Engineer: A glutamine on a target helix sits among the nanobody's aromatic side chains. What are we looking at?

Analyst: Bacterial translation initiation factor IF-3, at a site combining an acidic helix, an exposed strand and a loop. All structures and binding outcomes here are computational estimates, not measurements.

Engineer: The target sequence is: MTKKARINESIRVPEVRLIGADGSQVGIVPTEEAISQARESGLDLVEVAPDGKPPVCKIMDYGKYMYELSKKEKRARKRQHVVHLKEIQLKPKINDHDYLIKLKRARQFLERSHKVKVTVQFRGREMAHTEVGQRLLARMKDDLQEVGVLEQGGRMEGRRLVAIFSPKT

The starting nanobody, numbered sequentially rather than by an antibody scheme, is: QVQLQESGGGLVQAGGSLRLSCAASAAGFSLYRFGWYRQAPGKERAAAAAAGRGGSTYAADSVKGRFTISRDNAKNTVYLQMNSLKPEDTAVYYCAAFDVSRGGRFYWGQGTQVTVSS

How do they meet?

Analyst: That glutamine is target Q37, hydrogen-bonded to binder Y37. Binder R45 and A47 make backbone hydrogen bonds with target I28, while CDR1's R33 forms salt bridges with target E33 and E40.

Engineer: Take A50L/F106L. In CDR2, A50 grazes target E33; in CDR3, F106 packs against target G20, V26 and Q37. How would you categorise the pair?

Analyst: Affinity-reducing, by prediction. L50 packs against E33, but L106 keeps only V26, and binder Y37 loses its hydrogen bond. Losing the broad ring may matter, though neither mutation is isolated.

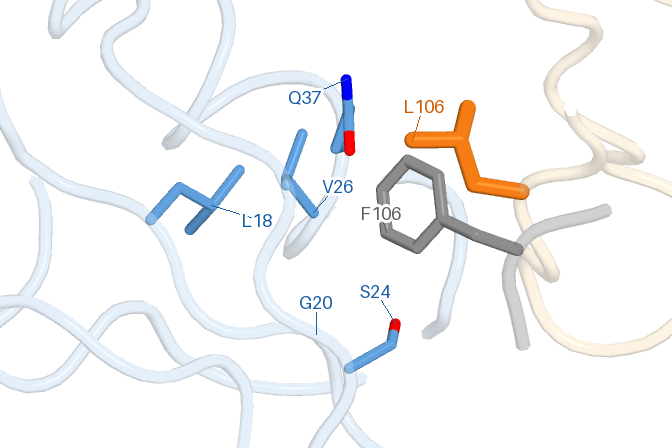
F106L near target G20, V26 and Q37, with the old side chain gray, the new one orange and target residues blue. Here and below, any dashes link polar atoms that lie close in one sampled model; only those that persist from model to model count as bonds in the text.

Engineer: CDR2's G52 lightly touches target E40. Does G52F improve binding, or is it a liability?

Analyst: It's a major predicted liability. No reliable pose emerges, perhaps because a ring cannot fit so close to the helix.

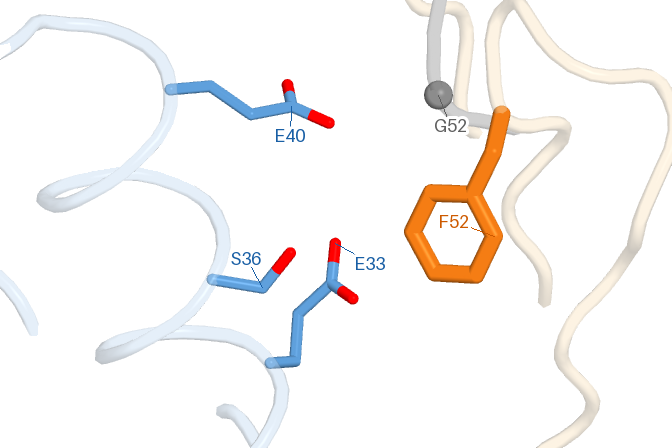
G52F beside target E33, S36 and E40.

Engineer: Neighbouring R53 also just brushes target E40. Is R53T worth keeping?

Analyst: Yes, predicted binding improves, and this becomes the working design. T53 hydrogen-bonds to E40 through both backbone and side chain. A short polar residue apparently reaches that carboxylate better than the long arginine.

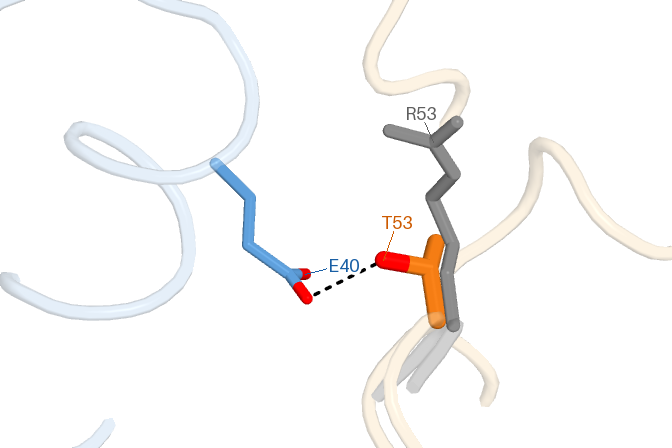
R53T beside target E40.

Engineer: F106 packs against target G20, V26 and Q37, and its backbone now hydrogen-bonds to D22. Does F106Y tighten or loosen the complex?

Analyst: It tightens the modelled complex, so it stays. Tyrosine preserves those contacts and adds a hydrogen bond to Q37, which probably explains the gain.

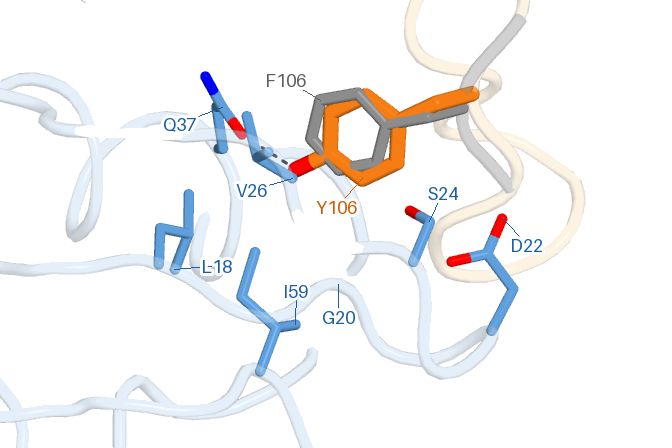
F106Y among target G20, D22, V26 and Q37.

Engineer: G52 skims target E40, and CDR3's R105 skims target D22. What category does G52M/R105H fall into?

Analyst: Strongly affinity-reducing in the prediction. The pose shifts; H105 packs against D22, while M52 only grazes the helix. Crowding at 52 would fit the phenylalanine result, but H105 could contribute.

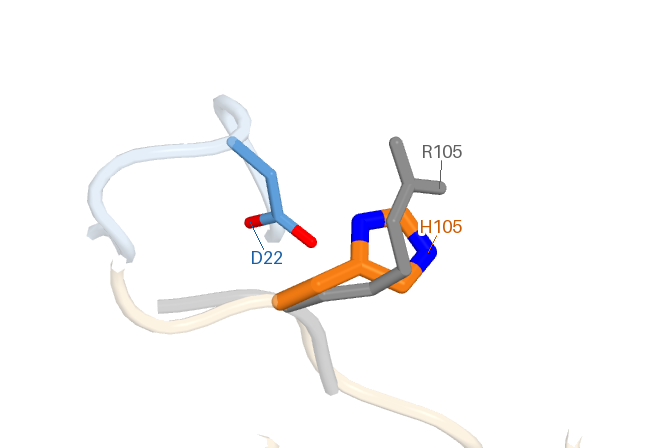
R105H beside target D22.

Engineer: Binder R33 has its salt bridges and packs against target Q37 and E40, while Y106 spans target G20, D22, V26 and Q37. Is R33H/Y106R an improvement or a liability?

Analyst: Neither; it's predicted to be about neutral, and the working design stands. H33 trades the salt bridges for a hydrogen bond to E40. R106 keeps only V26 packing and the Q37 hydrogen bond. The contacts don't explain why those losses cost so little.

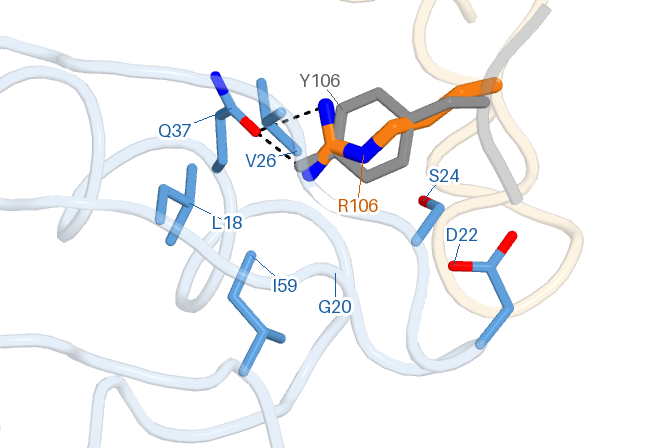
Y106R among target G20, D22, V26 and Q37.

Engineer: CDR2's G54 lies just within reach of target E40, and CDR3's F98 packs against target Q37 and S41. Would G54P/F98D be worth adopting?

Analyst: No, predicted binding declines sharply, leaving no trustworthy pose. Proline could distort the loop, or aspartate could bury a charge near an acidic helix. Either might suffice.

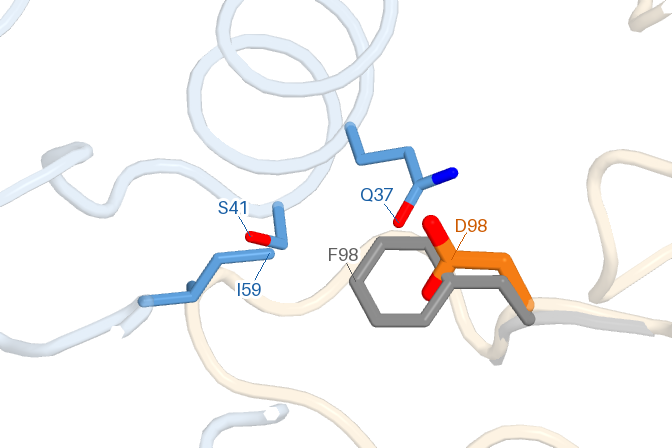
F98D laid onto the earlier pose, near target Q37, S41 and I59.

Engineer: Y106 still touches target G20, D22, V26 and Q37. Does the complex tighten or loosen with Y106Q?

Analyst: It loosens greatly in the model. Q106 retains V26 packing and the Q37 hydrogen bond but loses G20 and D22. Reduced coverage may hurt, yet arginine has the same contacts in the neutral pair, so that explanation is incomplete.

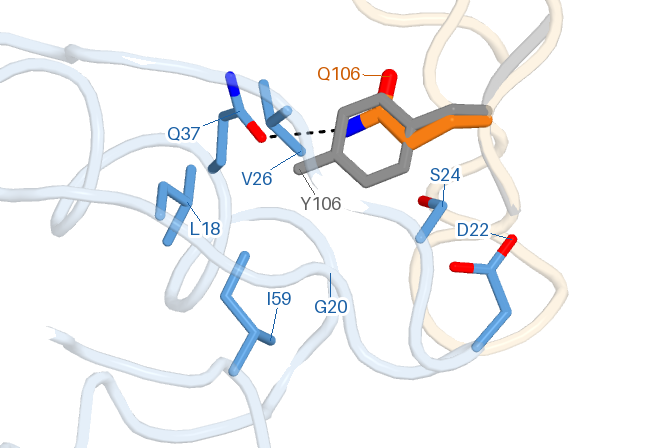
Y106Q among target G20, D22, V26 and Q37.

Engineer: CDR3's G104 makes glancing contact with target A21 and D22. How does G104D classify?

Analyst: As severely affinity-reducing, computationally. The model cannot settle on a pose. Repulsion from D22 is plausible, as is a poor fit for this short polar side chain.

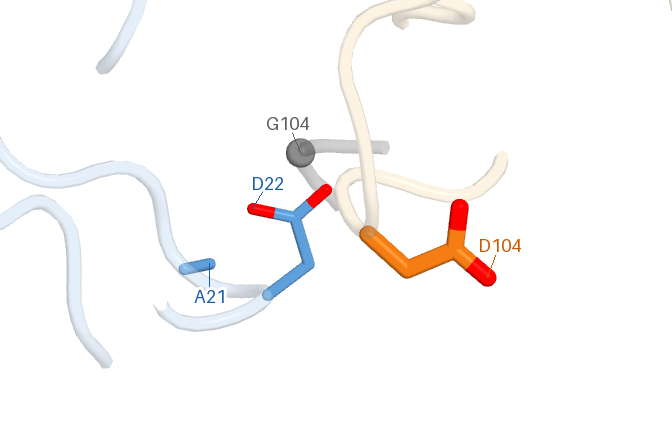
G104D laid onto the earlier pose, beside target A21 and D22.

Engineer: CDR3's V100 rests against target E40. Does V100S help or hinder?

Analyst: It hinders predicted binding. Serine still touches E40, but binder T53 loses both hydrogen bonds to it. Valine may hold that glutamate in position.

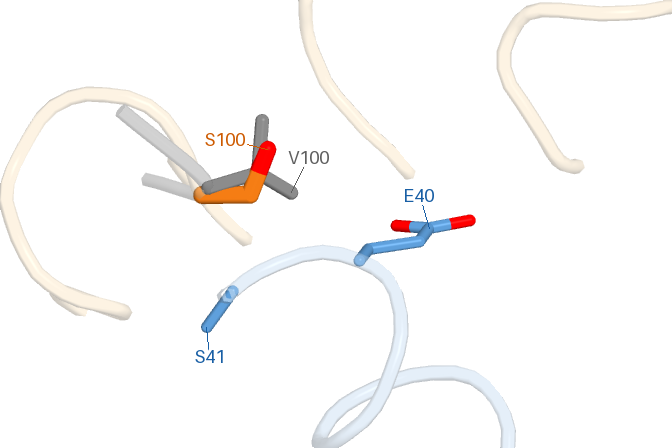
V100S near target E40 and S41.

Engineer: Back to G104, at the fringe of target A21 and D22. Is G104H one to keep?

Analyst: Yes, computed binding improves, and it joins the working design. H104 packs against A21 and target L43, and binder V100 gains target S41. The ring seems to cover nonpolar surface that glycine leaves bare.

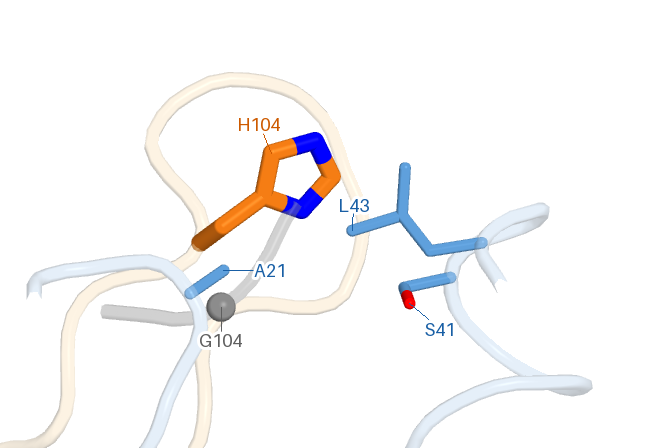
G104H near target A21, S41 and L43.

Engineer: With H104 against target A21 and L43, does H104N make the complex tighter or looser?

Analyst: Much looser in the model, with no dependable pose. Asparagine is uncharged, so repulsion alone cannot account for this position. Both it and aspartate may bring polar groups against the patch without a ring's packing.

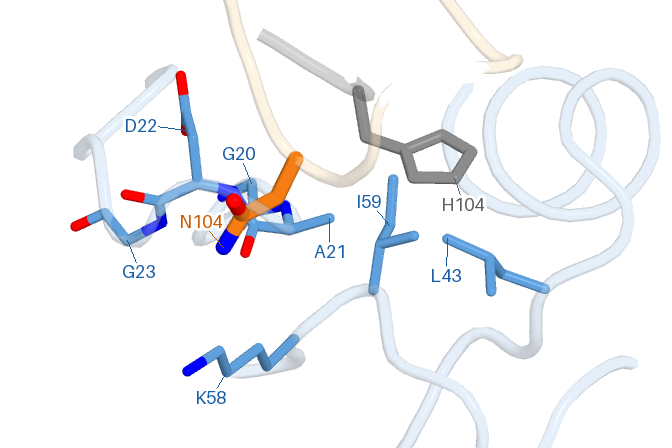
H104N laid onto the earlier pose, near target A21, D22 and L43.

Engineer: Binder A50 only brushes target E33. Which category fits A50H?

Analyst: Affinity-reducing, as predicted for the earlier leucine pair too. H50 packs against E33 and hydrogen-bonds to target Q37, so contacts alone don't explain the decline. Extra bulk here may carry a cost.

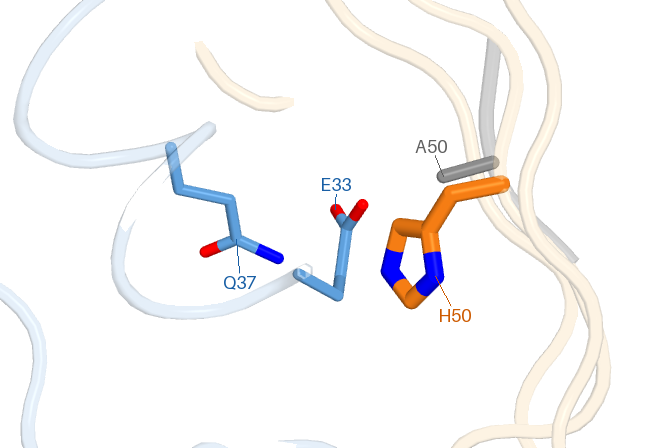
A50H beside target E33 and Q37.

Engineer: CDR2's Y58 packs against target P30 and E33, and F98 against target Q37 and S41. Is Y58V/F98L a benefit or a liability?

Analyst: A predicted benefit, and both carry forward. V58 touches target E32 and E33, and L98 keeps Q37. Binder Y37, A50 and H104 gain packing, although T53 loses its side-chain hydrogen bond and V100 loses S41. Smaller side chains may let the surfaces settle together, but neither mutation can take sole credit.

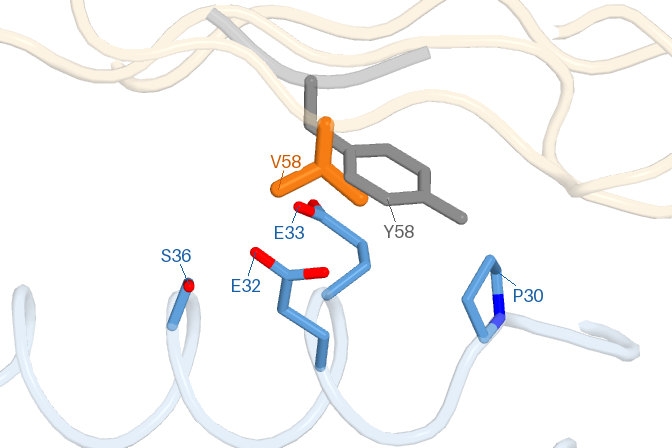
Y58V near target P30, E32 and E33.

Engineer: L98 leans on target Q37. Is L98T worth retaining?

Analyst: No, modelled binding declines. T98 makes no consistent target contact, and binder Y106 loses its packing against target D22. Threonine is probably too short or too polar here.

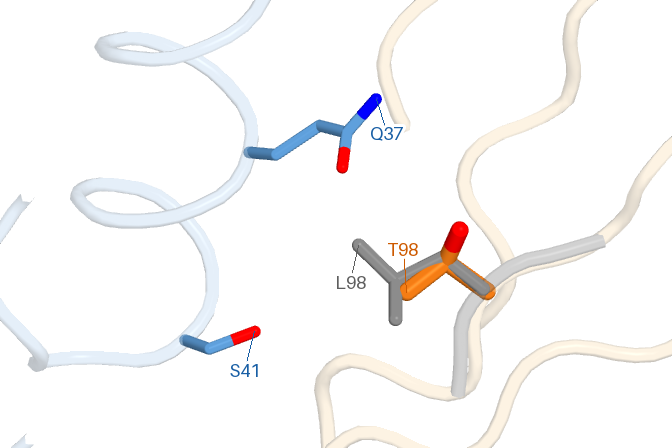
L98T near target Q37 and S41.

Engineer: Which design comes out best overall?

Analyst: The one carrying R53T/Y58V/F98L/G104H/F106Y. It has a confidently modelled interface and far better predicted binding than the start.

Its sequence is: QVQLQESGGGLVQAGGSLRLSCAASAAGFSLYRFGWYRQAPGKERAAAAAAGTGGSTVAADSVKGRFTISRDNAKNTVYLQMNSLKPEDTAVYYCAALDVSRGHRYYWGQGTQVTVSS

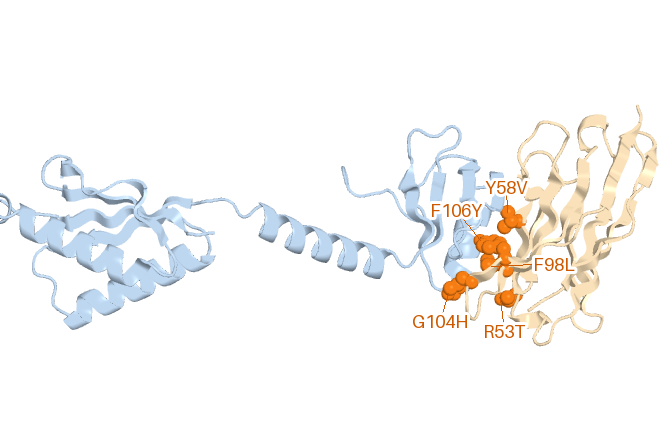
The final complex, with the target pale blue, the binder pale orange and side chains differing from the start as orange spheres.

Engineer: So what does this target want from a binder?

Analyst: The predictions favor a framework lying along the target's strand, with polar partners on its helix. Binder R45 and A47 bond to the strand's backbone, Y37 and W108 cover target V26, and E44 pairs with target R17, though no variant tests them. Binder R33 meets the helix's glutamates, but its salt bridges may be replaceable.

Elsewhere on the binder, they favor tyrosine at 106 for packing and hydrogen bonding to target Q37, histidine at 104 over target A21 and L43, and threonine at 53 with valine at 100 around target E40. Leucine at 98 works alongside valine at 58. They argue against bulk at 50 and 52, glutamine at 106, and short polar side chains at 98, 100 and 104.